# Antibody Fv variants against a Colwelliaceae STAS/SEC14 protein

The target was a STAS/SEC14 domain-containing protein from Colwelliaceae.

Target sequence: MKYTLSFGYINIISDNIAEVLVDEGVVMTLEMCEEYDEFLLSHFHGPFAVLVNRIHNYTMTYETRLHIASHEDLVAIGVVSYTKQDSEDVAKLVDLRKVDKLNLREFHGLDMGRGKAIVWLERELSTVNADT

Starting Fv, numbered sequentially along each chain: VH: QVQLVQSGAEVKKPGSSVKVSCKASGGTYIFRKTSWVRQAPGQGLEYLGWILLTIGYTKYNEKFKGRVTITADKSTSTAYMELSSLRSEDTAVYYCARPPGPGNRKLIGILYWGQGTMVTVSS VL: DVVMTQSPLSLPVTLGQPASISCRSSQSSPYKEGNTNLYWFQQRPGQSPRRLIYKVSYRVSGVPDRFSGSGSGTDFTLKISRVEAEDVGVYYCMQRSRSSWTFGQGTKLEIK

Co-folded model of the target and the binder:
């Protein structure tokens, strides 16, 4: 299922995986991040994972980079990159957030990265404590 | 192992301010959020607000807007809640609560609580 | 403003018998999946609160399976299938909305 937000789209891949596509040229702000966070908080009924599809060029404000991926129920983040700039931006985010120890892994879209990311996310979700 | 340790009990006069601290110790978890809740004697839980320690971003319960200030020192993993213009009805136990950081799949749903700080406002 | 209404406010129960606590929200979720941001807390005498149930129905790790949560829309229920002595305390529902927490009044569970 696909849901339109102010910055782009959320594509629900499964009961616990969302794919995020940000529109070309968007600068993700804290306000957009709050909209995104509200959607994720309200949509998923338990532990979940996110696939960030960087097929479009977008950036994030400094505050957004520090705030994103702060959900207590977020298990894993798969990032699908398509350009060298994408990979550089992902590396900068990981370094900025290194103390958070984000469970984040980059995949290369031109090397079947989207499919590889989904498989990895499913594996990460399968190891979560299933008390729920 | 993980403990949230709050500052000690305080007795305050009406019109003054109180600042309660909440420090994380033990474990290896990185705490990004701290929420504050209070409980007046014999009454229920009441939310005050929260802070995202990494950037100091805050949200407050509108009921306390203008009187509550939440701050943090991320280098010591310490959050602070300050309540000003104290009244007798602010007498309560004040708690901090923190979820574990993202990425630990075995701790999903867990919420850590401080031991509580009794604040008594009397003349 | 969201208001959370619990019933009953006082719940005397015989050991080994079931218990049920209701919680109603004055406001529903804007999403079609309904309100999933409903939580249950337990506060034993003299202790800090602890989370029992998150997201309507998921037990927190270490919570006994005799506790269960259910509900949808604006109506939610916490059930204890067989009350034990350690279950004495006050139970709160809480709805999380736009990064704010709204608690119910609490239900005091006592052993008869």
């Amino acid at each position: 299922m696909k849901y339109t937000l102010s910055f782009g789209y959320i594509n629900i891949i499964s009961d616990n995986i969302a794919e995020v596509l940000v529109d070309e040229g968007v600068v993700m702000t804290l306000e957009m991040c709050e909209e995104y966070d509200e959607f994720l908080l309200s949509h998923f009924h338990g532990p979940f994972a996110v696939l960030v599809n960087r097929i479009h060029n977008y950036t994030m404000t400094y505050e957004t980079r520090l705030h994103i991926a702060s959900h207590e129920d977020l298990v894993a983040i798969g990032v699908v990159s398509y350009t060298k700039q994408d990979s550089e931006d992902v590396a900068k985010l990981v370094d900025l957030r290194k103390v958070d120890k984000l469970n984040l892994r980059e995949f290369h879209g031109l090397d079947m990265g989207r499919g590889k990311a989904i498989v990895w996310l499913e594996r990460e979700l399968s190891t979560v404590n299933a008390d729920t | 192992q993980v403990q949230l340790v709050q500052s000690g009990a305080e007795v305050k006069k009406p019109g003054s301010s109180v600042k309660v601290s909440c420090k994380a110790s033990g474990g290896t978890y990185i705490f990004r959020k701290t929420s504050w809740v209070r409980q007046a004697p014999g009454q229920g839980l009441e939310y005050l607000g929260w802070i995202l320690l990494t950037i100091g971003y805050t949200k407050y319960n509108e009921k306390f807007k203008g009187r509550v200030t939440i701050t943090a020192d991320k280098s010591t993993s310490t959050a602070y809640m300050e309540l000003s213009s104290l009244r007798s009805e602010d007498t309560a136990v004040y708690y901090c609560a923190r979820p574990p950081g993202p990425g630990n799949r075995k701790l999903i749903g867990i919420l850590y609580w401080g031991q509580g700080t009794m604040v008594t406002v009397s003349s | 403003d969201v208001v959370m209404t619990q019933s009953p406010l006082s719940l005397p129960v015989t050991l080994g018998q079931p218990a049920s606590i209701s919680c109603r929200s004055s406001q529903s979720s804007p999403y079609k999946e309904g309100n999933t941001n409903l939580y249950w807390f337990q506060q034993r005498p003299g202790q800090s609160p602890r989370r029992l149930i998150y997201k309507v129905s998921y037990r927190v790790s270490g919570v006994p399976d005799r506790f269960s949560g259910s509900g949808s829309g604006t109506d939610f229920t916490l059930k204890i299938s067989r009350v034990e002595a350690e279950d004495v305390g006050v139970y709160y529902c809480m709805q999380r909305s736009r990064s704010s927490w709204t608690f119910g009044q609490g239900t005091k569970l006592e052993i008869k």

All structures and outcomes here were predicted rather than measured, so experiments might show different effects on binding.

## 1. VL R98->V

This CDR-L3 mutation was superior to the starting design by the score and became the current lead. The arginine had rested against target E38. Valine kept that contact, added target D37 and hydrogen-bonded to E38 through its backbone. Despite the acidic surroundings, a compact side chain apparently suited this helix better than a long, positive one.

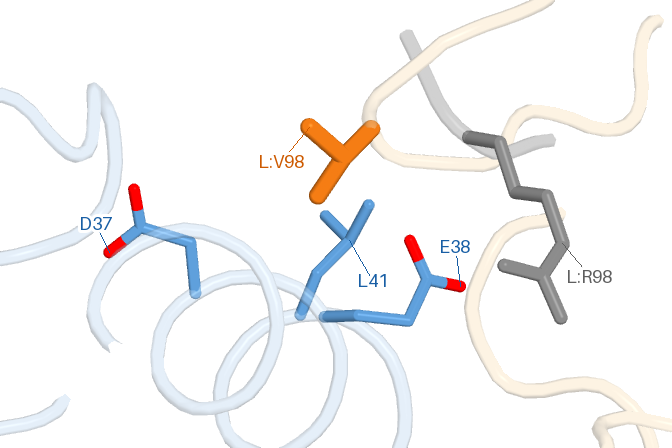
VL R98->V near target D37, E38 and L41, with the old side chain gray, the new one orange and target residues blue. Dashes in these pictures mark polar contacts in a single prediction; the text counts only contacts that most of the models share.

## 2. VH P102->R

By the score, this CDR-H3 mutation was inferior to the current lead. Proline had lain against target D100 and L102. Arginine formed a salt bridge with D100 and hydrogen bonds to the target backbone at A69 and S70, but left L102 and approached the like-charged target R97. Elsewhere, VL Y58 lost target H45. In this setting, the new bonds may not have repaid the lost packing.

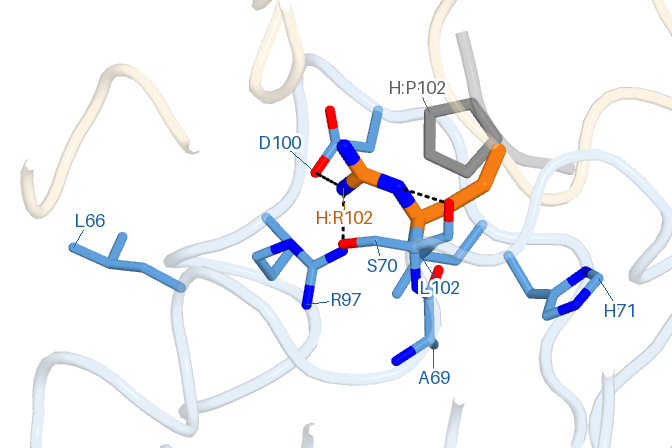
VH P102->R among target A69, S70, R97, D100 and L102.

## 3. VH Y57->F, VL N37->D, VL S61->N

The candidate was inferior by the score. Without its hydroxyl, VH F57 lost the hydrogen bond to target E34, and it also left target L30. VL D37 gave up a bond to the backbone of target L41 and put negative charge near target D73, a plausible penalty. VL N61 reached target T132, and VH G103 gained a backbone bond with target L74, but these additions did not rescue the combination.

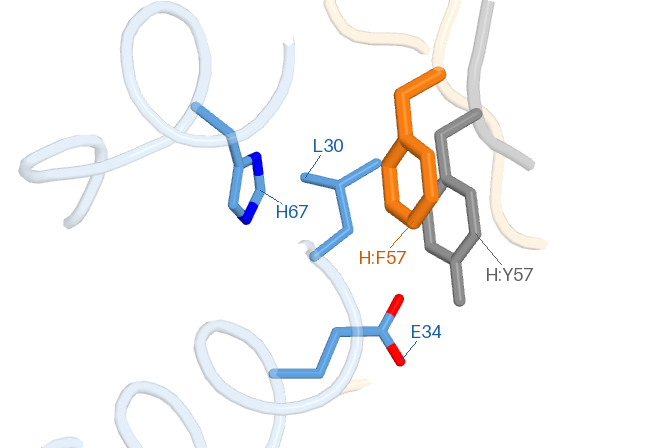
VH Y57->F beside target L30, E34 and H67.

## 4. VH P99->G, VH R105->H, VH I110->Y

These CDR-H3 mutations left the score about level and were not kept. VH H105 traded arginine's salt bridge with target E124 and hydrogen bond to T127 for bonds to target N103 and the V75 backbone. VH G99 lost proline's contact with target E72, which VH position 110 only grazed before and after. Gains and losses may have cancelled.

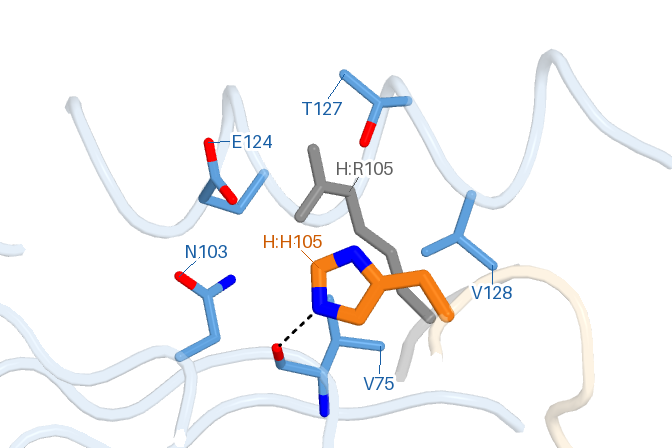
VH R105->H with target V75, N103, E124, T127 and V128.

## 5. VH P102->Q, VH R105->K, VL N37->Y

This combination was far inferior by the score. In the current lead, VH P102 touched target D100 and L102, VH R105 paired with target E124, and VL N37 bonded to the backbone of target L41. The mutant could not be placed reliably on the target, so its contacts offered no explanation and no single mutation could be blamed.

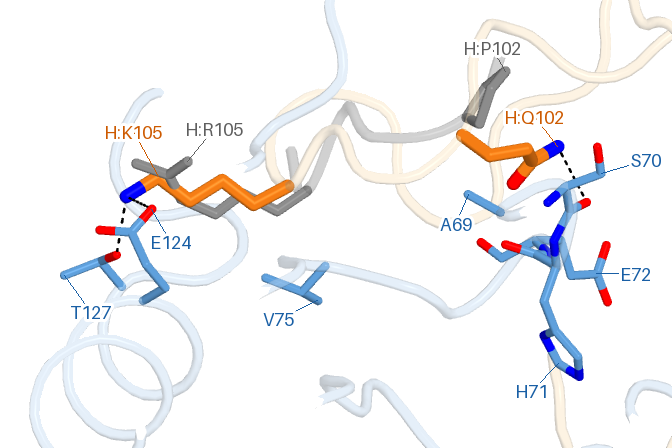
VH P102->Q and VH R105->K with target A69, S70, V75, E124 and T127.

## 6. VH R32->P, VL P30->E, VL R96->Q

The result was inferior to the current lead by the score. VH P32 still touched target S70 but lacked arginine's salt bridge with target D100 and its hydrogen bonds to S70 and the L66 backbone. VL Q96 stayed against target L41 while losing the salt bridge with target E72. VL E30 had no lasting contact where proline had skimmed target S42. Removing partners for the target's acids probably contributed, though neither arginine was tested alone.

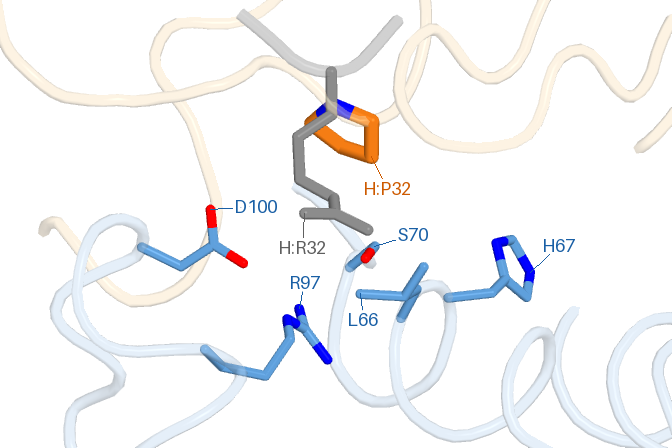
VH R32->P near target L66, S70, R97 and D100.

## 7. VH G103->S, VL K32->S, VL Y58->N

Far superior by the score, this candidate became the current lead with all three mutations. VL Y58 had covered target H45, G46 and P47, whereas the smaller asparagine hydrogen-bonded to the H45 backbone. VH S103 bonded to the backbone of target N103, which glycine had only brushed. VL S32 dropped lysine's contact with target H43. Short polar side chains may suit the accessible backbone of these target loops, but the gain could not be assigned to one mutation.

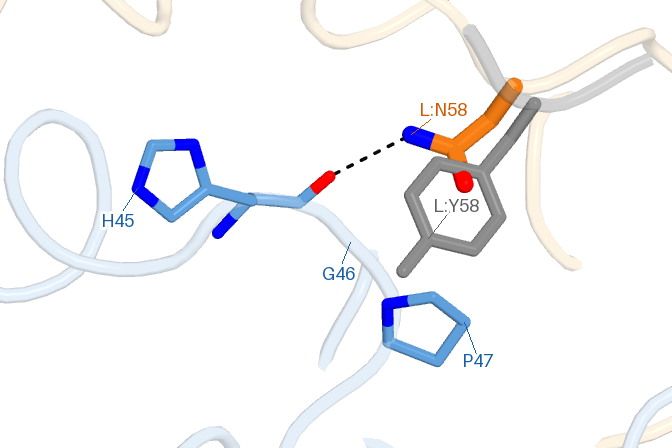
VL Y58->N alongside target H45, G46 and P47.

## 8. VH L52->V, VH I55->L, VH S103->G

The score was essentially unchanged, and the current lead stood. The shorter VH V52 scarcely reached target H67, while VH L55 picked up H67, kept target E63 and L66, and left L30. Restoring VH G103 removed the bond to the backbone of target N103. That hinted that candidate 7 owed more to its VL mutations, although the accompanying changes could have masked a loss.

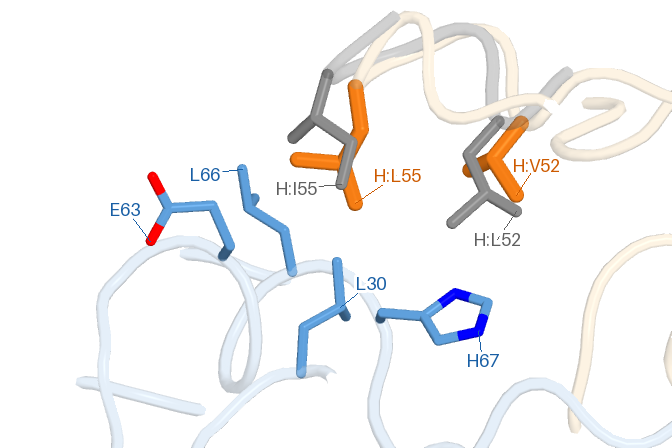
VH I55->L and VH L52->V with target L30, E63, L66 and H67.

## 9. VH Y29->S, VH T54->V, VH P102->R

Together these were superior by the score and were carried into the current lead. VH V54 settled against target L66, a hydrophobic match where threonine had made little contact. VH S29 only grazed target D100. VH R102 bonded to the backbone of target A69 and paired with D100, still near R97, but unlike in candidate 2 it preserved contact with target L102.

Neighbours also rearranged. VH F31 gained target R97 and D100, while VH R32 left R97 and its D100 salt bridge and bonded to the target S70 backbone. VH S103 lost its bond to target N103. Since VH P102->R alone had been inferior, either its value depended on context or the other mutations outweighed its cost.

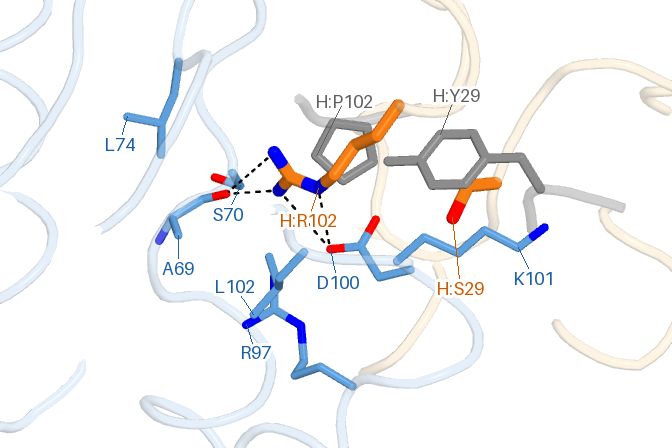
VH P102->R and VH Y29->S near target A69, R97, D100 and L102, with the old binder laid onto the new pose.

## 10. VH S29->G, VH V54->F, VL V98->T

By the score, this candidate was far inferior. VH F54 lost target L66 and, like VH G29, merely skimmed target V99. VH F31 came off target R97 and D100, and VH R32 returned toward R97. VL T98 added a hydrogen bond to target E38 but lost E34. The phenyl ring may have been too bulky beside L66, disturbing CDR-H1, though it was not tested separately.

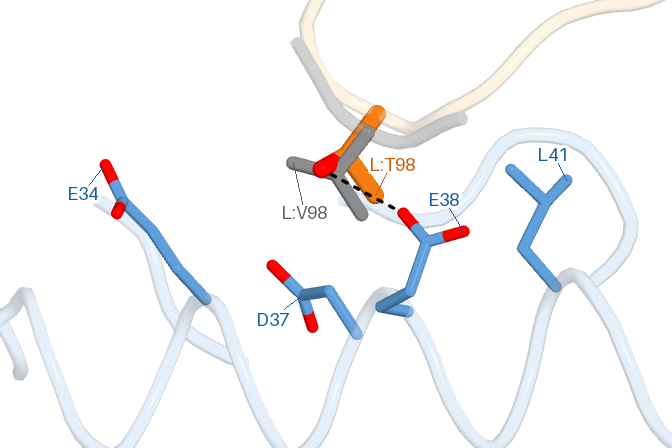
VL V98->T beside target E34, D37, E38 and L41.

## 11. VL T36->N

This CDR-L1 mutation scored about the same and was not adopted. Threonine had hydrogen-bonded to the target backbone at L41, S42 and F44. Asparagine bonded to that backbone at S42 and H43, and also to target H45, while staying against F44 and H45. Either neutral polar side chain seemed able to satisfy this helix end.

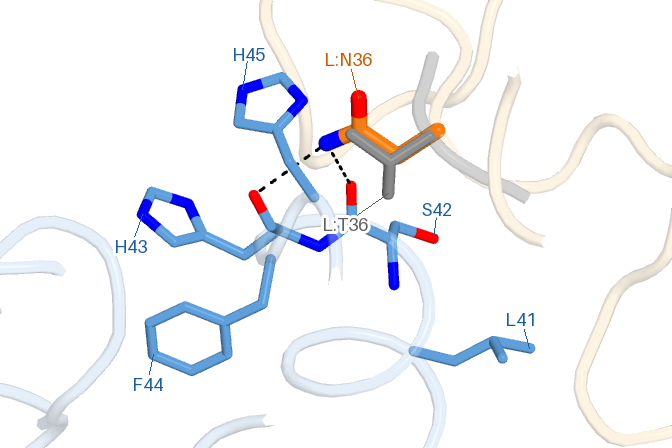
VL T36->N with target L41 through H45.

## 12. VH L52->E, VL Y31->T, VL Y54->R

These mutations proved far inferior by the score. VH E52 largely withdrew from target H67. VL T31 bonded to the backbone of target S42 but surrendered the ring's contacts with target E38 and F39. VL R54 gained a salt bridge with target D73, while VH F31 again left target R97 and D100. Lost packing and a charge in place of leucine plausibly outweighed the new polar bonds.

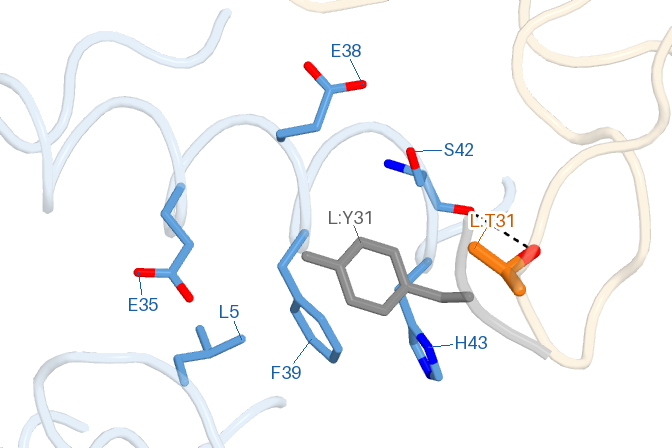
VL Y31->T near target E38, F39, S42 and H43.

## 13. VH R105->K, VH K106->R, VL Y31->H

The candidate roughly tied with the current lead, which was retained. VH K105 reproduced arginine's contacts, including the salt bridge with target E124, making lysine a less likely culprit in candidate 5. VH R106 gained a salt bridge with target D131. VL H31 lost target F39 and only brushed E38 and S42, a loss that was either minor or offset.

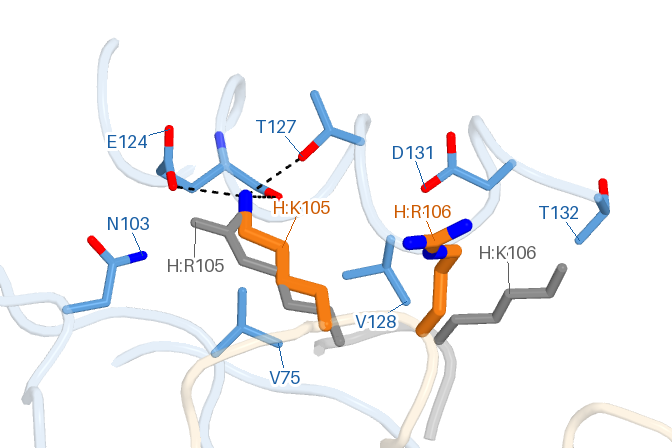
VH R105->K and VH K106->R with target V75, E124, T127, V128 and D131.

## 14. VH R32->S, VL T36->D, VL S99->G

This set came out inferior by the score. VH S32 lost arginine's bonds to the target backbone at S70 and H71. VL D36 bonded to target H45 but no longer to the backbone of L41, S42 and F44, possibly because a carboxylate cannot donate hydrogen bonds to carbonyls. VL G99 shed only a faint contact with target E34, so the lost backbone bonds seemed the likelier cause.

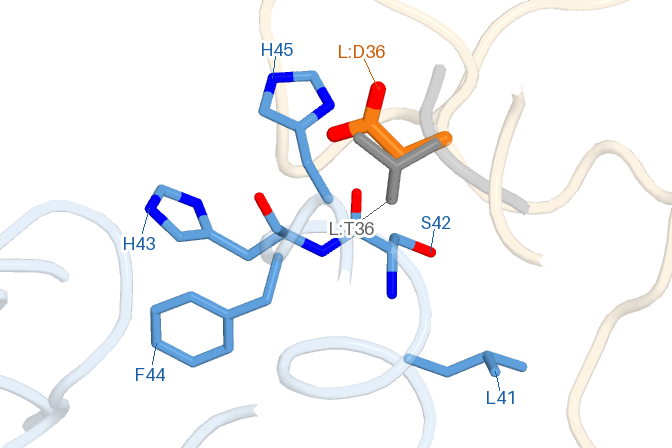
VL T36->D beside target L41 through H45.

## 15. VH Y57->S

This CDR-H2 mutation made no clear difference to the score and was not kept. Tyrosine had touched target L30, while serine made no stable contact. The ring appeared dispensable in the current lead, perhaps because its earlier bond to target E34 was already absent and VH I55 also covered L30.

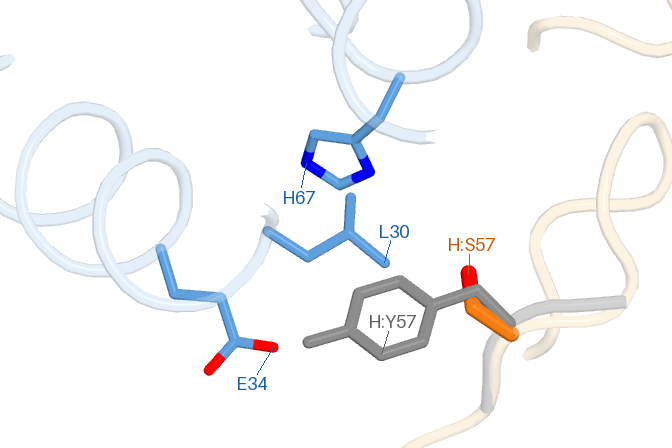
VH Y57->S near target L30, E34 and H67.

## The final design and what the predictions favored

Candidate 9 was the best overall, far superior to the start by the score and with a confidently predicted interface. It carried VH Y29->S, T54->V, P102->R and G103->S, plus VL K32->S, Y58->N and R98->V.

Final sequence: VH: QVQLVQSGAEVKKPGSSVKVSCKASGGTSIFRKTSWVRQAPGQGLEYLGWILLVIGYTKYNEKFKGRVTITADKSTSTAYMELSSLRSEDTAVYYCARPPGRSNRKLIGILYWGQGTMVTVSS VL: DVVMTQSPLSLPVTLGQPASISCRSSQSSPYSEGNTNLYWFQQRPGQSPRRLIYKVSNRVSGVPDRFSGSGSGTDFTLKISRVEAEDVGVYYCMQRSVSSWTFGQGTKLEIK

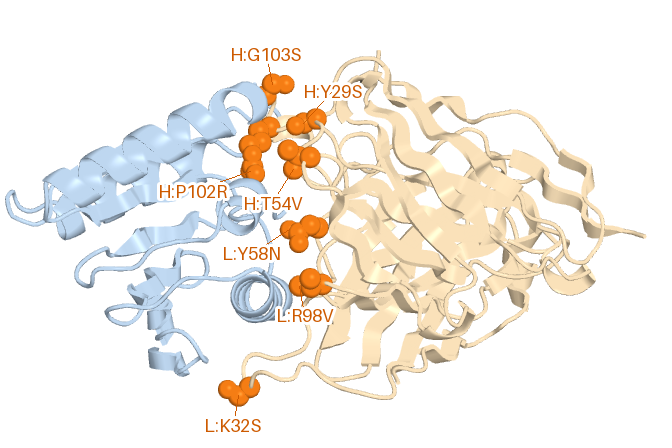
The final complex, with the target pale blue, the binder pale orange and side chains that differ from the start as orange spheres.

Along target L41 to H45, the predictions favored hydrogen-bond donors facing the backbone: threonine or asparagine at VL 36, with VL K55 and N58. Against target D37 and E38, they preferred valine to arginine at VL 98. Around target L66 and H67, the best design used aliphatic VH L52, V54 and I55 beside aromatic VH F31.

Positive side chains met the target's acids: VL R51 and R96 at E72, arginine or lysine at VH 105 near E124, and VH R102 at D100, the last favored only in combination. VH R32 reached the target backbone at S70 and H71, while VH 57 tolerated a small residue.

The predictions disfavored candidates with acids at VH 52, VL 36 or VL 37, aromatic rings at VH 54 or VL 37, or no arginine at VH 32. Each warning came from combined mutations and remained tentative for the individual position.